User: The target is glutaminase (glsA) from Synechocystis sp.: MGIGVNSDPKVVHHQSIPKPNAMAIANYRAITTKQWQTWVEAARLQALNGKLPQYIPQLSLVDPGNFALDIGDQNGIIYEAGDTDLTFSLMSVVKPFLWLYILHHRGWQWAEQKVGDRPSHLPFNSVEQLEQDGGYPRNTMVNSGAICLAGHIPGATIEQRCENFLTWLNHTAQCQLWLDQELLASVHSLPNPRNLAIAHLLAAKGYVEDATLALETYNQLCCLSGCLKDLFKLGLMLQCPQPPLQPDTTARVKATMAKAGLYEMSEAFFRRTGFICKSGVSGLILACLPAPSPTIFACYSPPLNEEGNPVAPLALLEFLAEFTSRN

The starting nanobody, numbered sequentially along its chain, is: EVQLVESGGGLVQPGGSLRLSCAASGFTFSSYGMAWYRQAPGKGRELVAGIYSGGSTSYADSVKGRFTISRDNAKNTLYLQMNSLRPEDTAVYYCATSQWSEYGHKYDYWGQGTLVTVSS

Reply: Every structure and effect described here comes from a computed prediction of the interface, not from measurement.

User: Binder residues G54 in CDR2 and S101 in CDR3 have no lasting target contacts. How does G54E+S101L change affinity?

Reply: It probably leaves predicted affinity unchanged, so the starting design remains the baseline. E54 only grazes target K51, and L101 finds no consistent partner, which may explain the lack of effect.

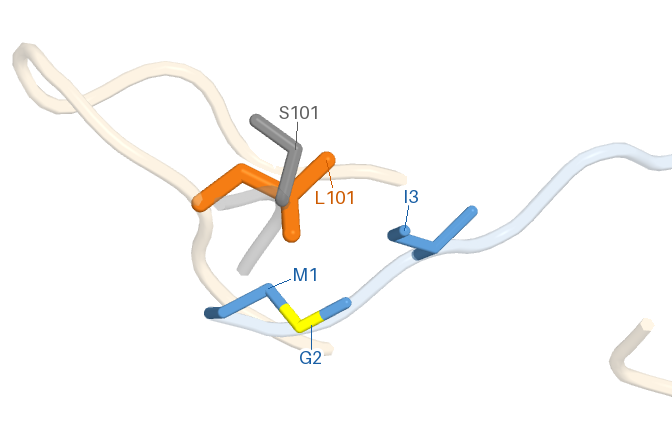
S101L near target M1, G2 and I3, with the old side chain overlaid in gray, the new one in orange and target residues in blue. Dashes in these pictures mark polar contacts in a single prediction; only those that persist from model to model count as bonds in the text.

User: Binder S53 in CDR2 shares a backbone hydrogen bond with target L48. Would the S53N variant lose grip?

Reply: No, its modelled grip stays about the same, and S53 is retained. N53 keeps that bond, plausibly because it needs no particular side chain. Added contacts, including N53 against target N49, bring no evident benefit.

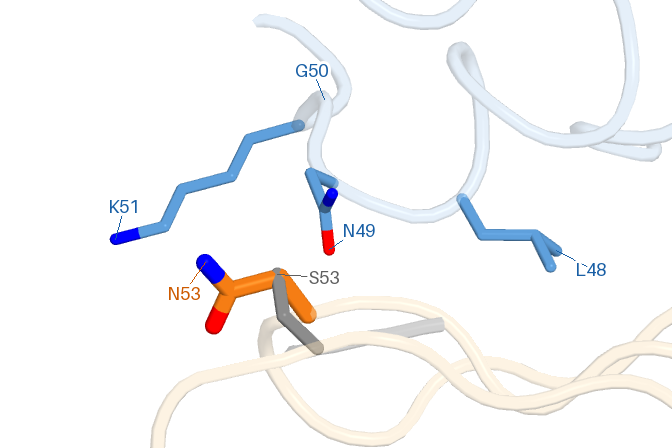
S53N beside target L48, N49, G50 and K51.

User: Binder G50 in CDR2 just brushes target L48, while S101 has no regular partner. Would G50T+S101L be a stronger or weaker candidate?

Reply: Stronger, the prediction suggests, and it becomes the baseline. Binder T50 and A35 rest against target L48, and binder S58 gains hydrogen bonds to target D63 and G65, though binder Y37 loses its bond to target E41. L101 stays unengaged, so better cover of L48 is a plausible cause, but G50T is not tested alone.

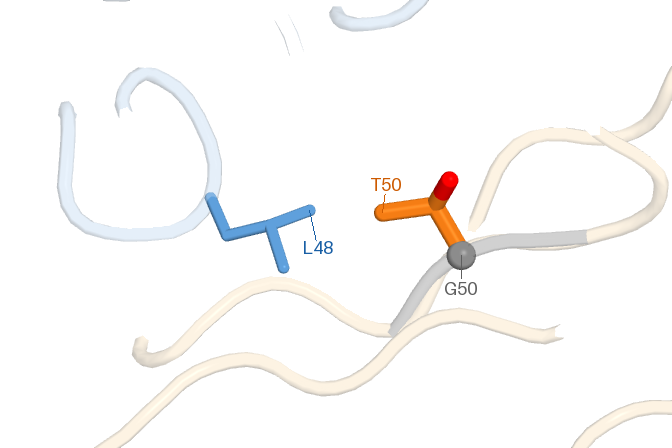
G50T beside target L48, with the old binder overlaid.

User: Binder T50 now leans on target L48, and S56 in CDR2 skims target P64. Does T50G+S56R bind less or more avidly than the baseline?

Reply: Far less avidly, by prediction, so it is dropped. The binder cannot be placed reliably, leaving no trustworthy contacts to explain the loss.

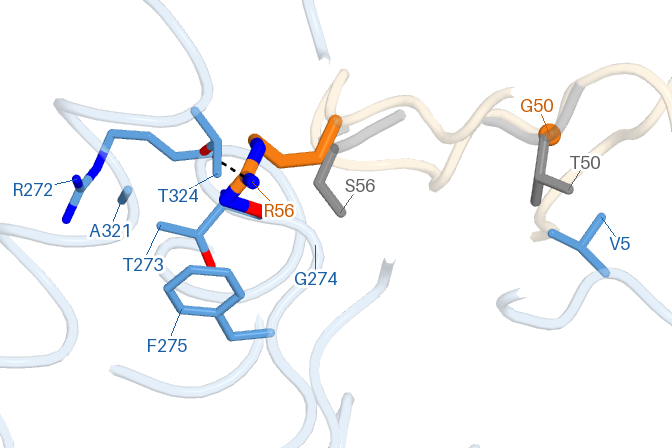
T50G+S56R overlaid with the old binder, with target residues including V5, R272 and F275.

User: From those same contacts with target L48 and P64, does the binder do better with T50G+S56I?

Reply: Yes, predicted binding improves, and the baseline now carries S56I+S101L. I56 lies against target P64, while G50 hardly reaches L48. The pose shifts, and binder framework Y37 hydrogen-bonds to the backbones of target E41 and L45. This variant differs from the previous one only at position 56, so isoleucine clearly fares better than arginine, probably because a compact hydrophobic group suits the proline ring better than a long, charged one.

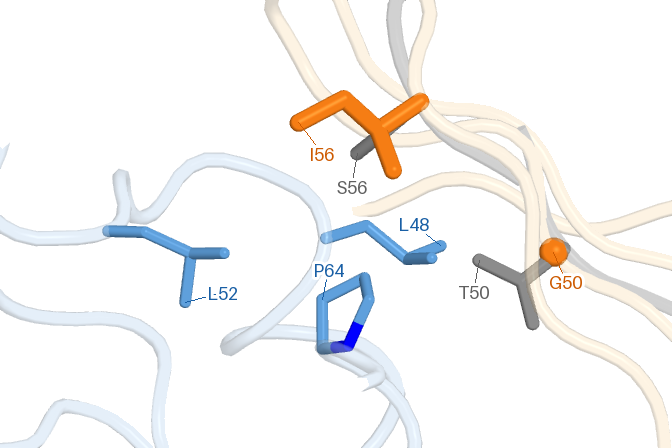
T50G+S56I with target L48, L52 and P64.

User: Binder G50 is again at the edge of target L48. Does G50A cost us anything in binding?

Reply: No, computed binding holds, and the baseline keeps glycine. A50 also only grazes L48, so one methyl group seems to add little. Binder Y37 loses both bonds to the target backbone, while contacts appear with target M1 and H13.

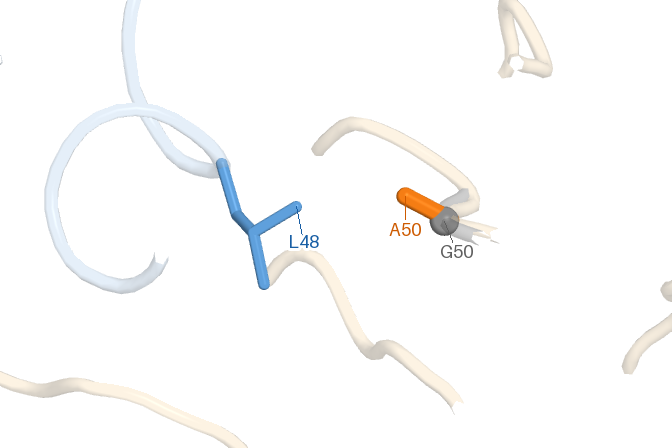
G50A beside target L48, with the old binder overlaid.

User: Binder I56 sits against target P64, and Y107 in CDR3 has no stable contact. How does I56S+Y107T change affinity?

Reply: It lowers predicted affinity, so neither mutation is kept. S56 still meets P64 and T107 remains unengaged, but binder Y37 loses its hold on target E41 and its bond to L45. That may contribute, although G50A loses the same hydrogen bonds harmlessly. Either mutation could be responsible.

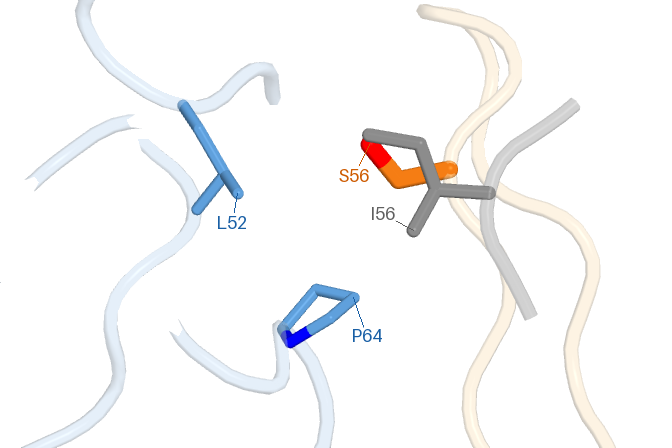
I56S with target L52 and P64.

User: Binder K106 in CDR3 lies along target Q46 and hydrogen-bonds to it, while I56 covers target P64. Would I56S+K106F lose grip?

Reply: No, its expected grip is about the same, and the baseline stands. In a shifted pose, F106 rests on Q46 and shares a backbone hydrogen bond with target G4, while S56 only skims target L52 and P64. New CDR3 contacts with target K10 and V12 may offset losses at binder positions 37 and 56.

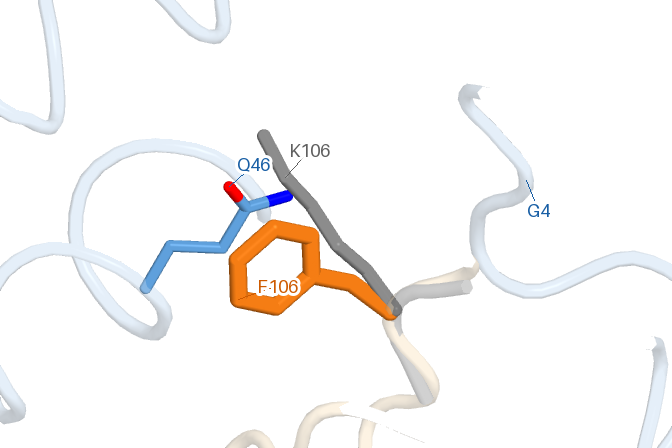
K106F with target G4 and Q46, with the old binder overlaid.

User: Would I56Y, replacing the binder's isoleucine against target P64, make a stronger or weaker candidate?

Reply: Much weaker, according to the prediction, so I56 stays. Y56 reaches both target L52 and P64, but binder S58 loses its hydrogen bonds to target D63 and G65. The bulky ring may disturb that neighboring polar patch.

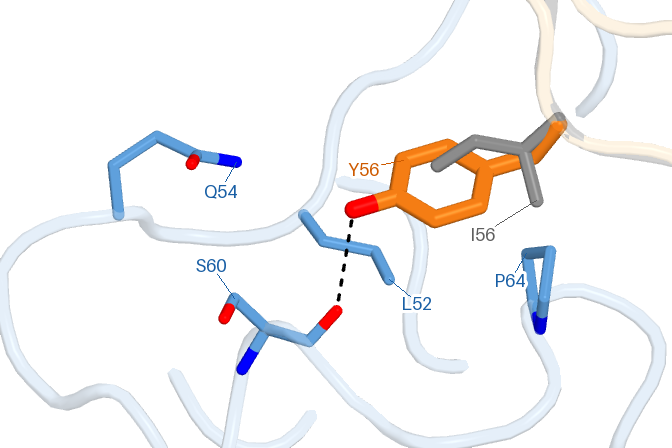
I56Y among target L52, Q54, S60 and P64, with the old binder overlaid.

User: In the binder's CDR3, Q99 brushes target N49, W100 has no lasting partner, and K106 bonds to target Q46. Does Q99T+W100R+K106W bind less or more avidly?

Reply: More avidly, as modelled, and all three mutations join the baseline. W106 keeps the Q46 hydrogen bond and spreads across Q46 and N49, while T99 and R100 make no consistent contact. Binder I56 also reaches target L52, though binder Y37 and Y52 lose bonds to the target backbone. A broad indole plausibly suits these flat amide groups, but no variant isolates its contribution.

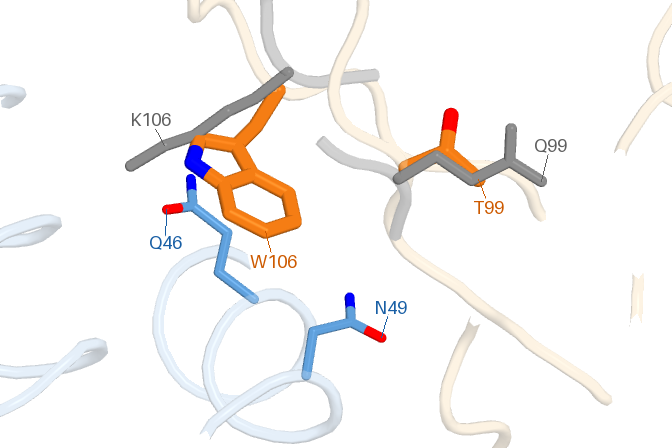
Q99T+K106W with target Q46 and N49.

User: Binder I56 now touches target L52 and P64, while Y103 and H105 in CDR3 are unengaged. Is binding better with I56S+Y103S+H105T?

Reply: No, it is predicted to be about the same, and the baseline is unchanged. S56 keeps only P64, and S103 and T105 find no partners. A new hydrogen bond from binder S53 to the target N49 backbone may balance lost packing at target E41, L45 and L52.

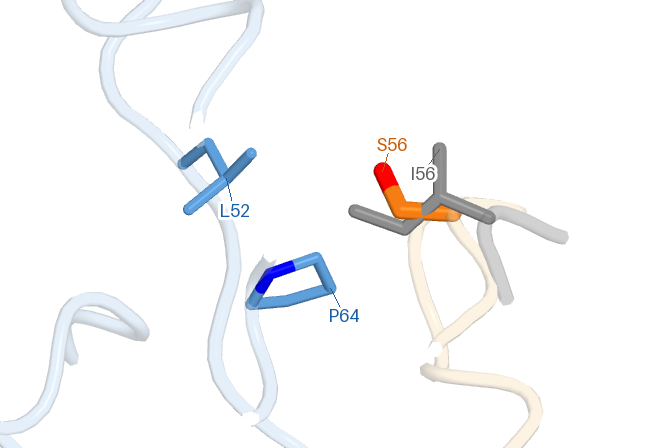
I56S beside target L52 and P64.

User: Binder L101, like Y103, lacks a regular contact, while I56 spans target L52 and P64. Does I56S+L101D+Y103S cost any binding?

Reply: No, modelled binding holds, though the variant is not adopted. S56 grazes P64, S103 grazes target M1, and D101 stays free. Binder Y52 and S53 gain bonds to the target backbone, perhaps offsetting thinner packing and the approach of binder D61 to the like-charged target D83.

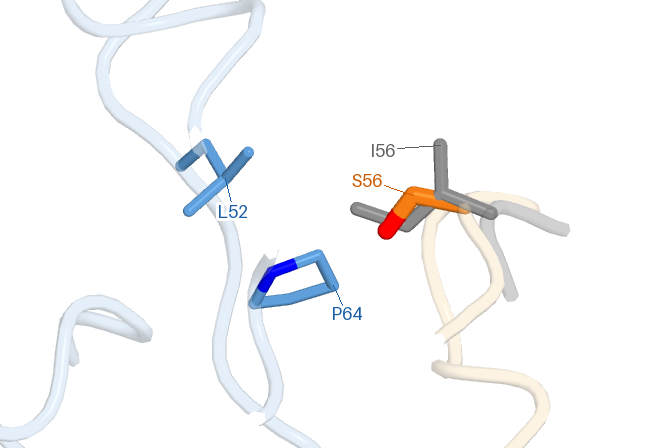
I56S near target L52 and P64.

User: Binder Y32 in CDR1 and S53 both touch target N49, and S53 has its backbone bond to target L48. How does Y32L+S53T change affinity?

Reply: It sharply lowers predicted affinity, and the pair is discarded. No dependable binding arrangement emerges. The fit around N49 may be disrupted, but neither mutation can be singled out.

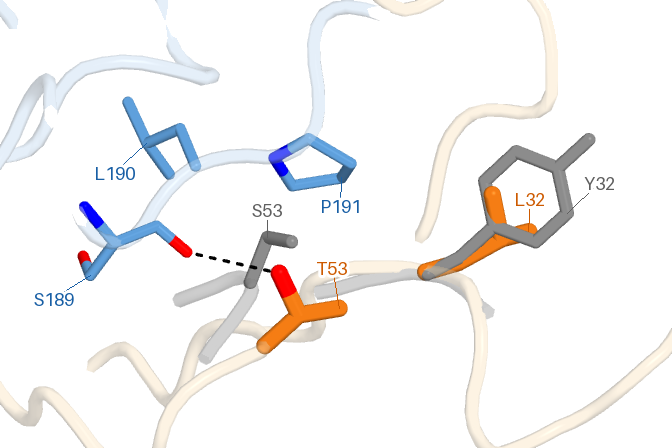
Y32L+S53T overlaid with the old binder, with target S189, L190 and P191.

User: Binder D108 in CDR3 rests against target A42 and L45. Would D108Q lose grip?

Reply: No, its predicted grip tightens slightly, and it becomes the baseline. Q108 keeps both contacts, and a neutral amide probably sits more comfortably than a charge beside these nonpolar residues. Binder Y52 also gains bonds to the backbones of target P64 and G65, while some packing at target E41, L48 and L52 is lost.

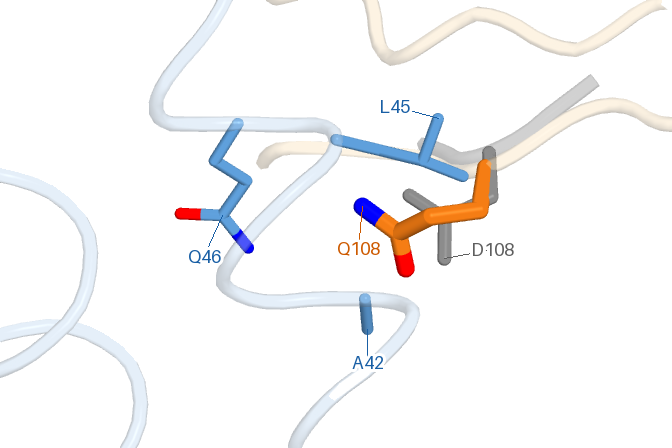
D108Q with target A42, L45 and Q46.

User: Binder Y103 has no persistent target contact. Would Y103V be a stronger or weaker candidate?

Reply: Far weaker in the prediction, so Y103 stays. The binder has no reliable placement, and contacts do not explain why. Serine is tolerated here in two combined variants, so the branched valine may distort CDR3.

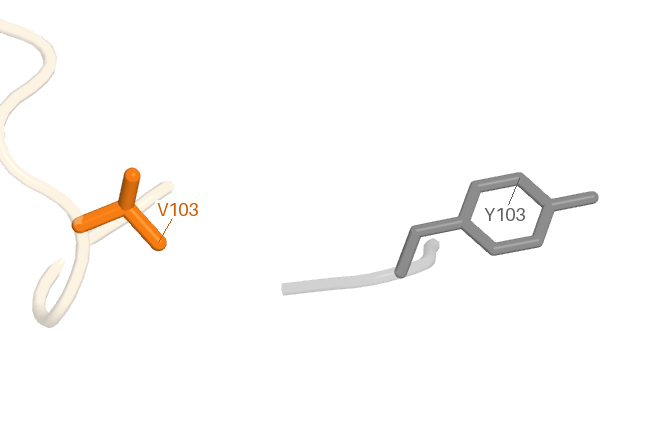
Y103V overlaid with the old binder, with no target residue close enough to draw.

User: Which design is best overall?

Reply: It carries S56I+Q99T+W100R+S101L+K106W+D108Q and is predicted to bind far better than the start, with a confidently modelled interface: EVQLVESGGGLVQPGGSLRLSCAASGFTFSSYGMAWYRQAPGKGRELVAGIYSGGITSYADSVKGRFTISRDNAKNTLYLQMNSLRPEDTAVYYCATSTRLEYGHWYQYWGQGTLVTVSS

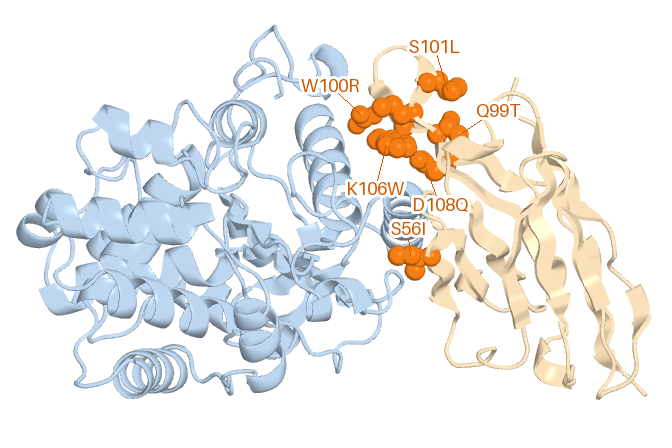
The final complex, with the target pale blue, the binder pale orange and side chains that differ from the start as orange spheres.

User: What does this target want from a binder?

Reply: The predictions favor covering the target's helix from E41 to N49 and its loop from D63 to G65. On the helix, binder Y37, A96, S98, Q108 and W110 surround target L45 with uncharged side chains, and binder R45 forms a salt bridge with target E41. Binder G33, S53 and S98 use their backbones to hydrogen-bond with target L48 and N49. A broad aromatic at binder position 106 fits over target Q46 and N49, though its benefit appears only in combination.

At the loop, the binder's aromatic Y52 bridges target L48 and P64, while its polar S58 and positive K64 engage target D63. Binder position 56 suits a compact hydrophobic residue such as isoleucine, with serine often tolerated alongside other mutations.

The predictions argue against arginine or tyrosine at binder position 56, the pairs Y32L+S53T and I56S+Y107T, and valine at 103, even though that position has no lasting contact with the target.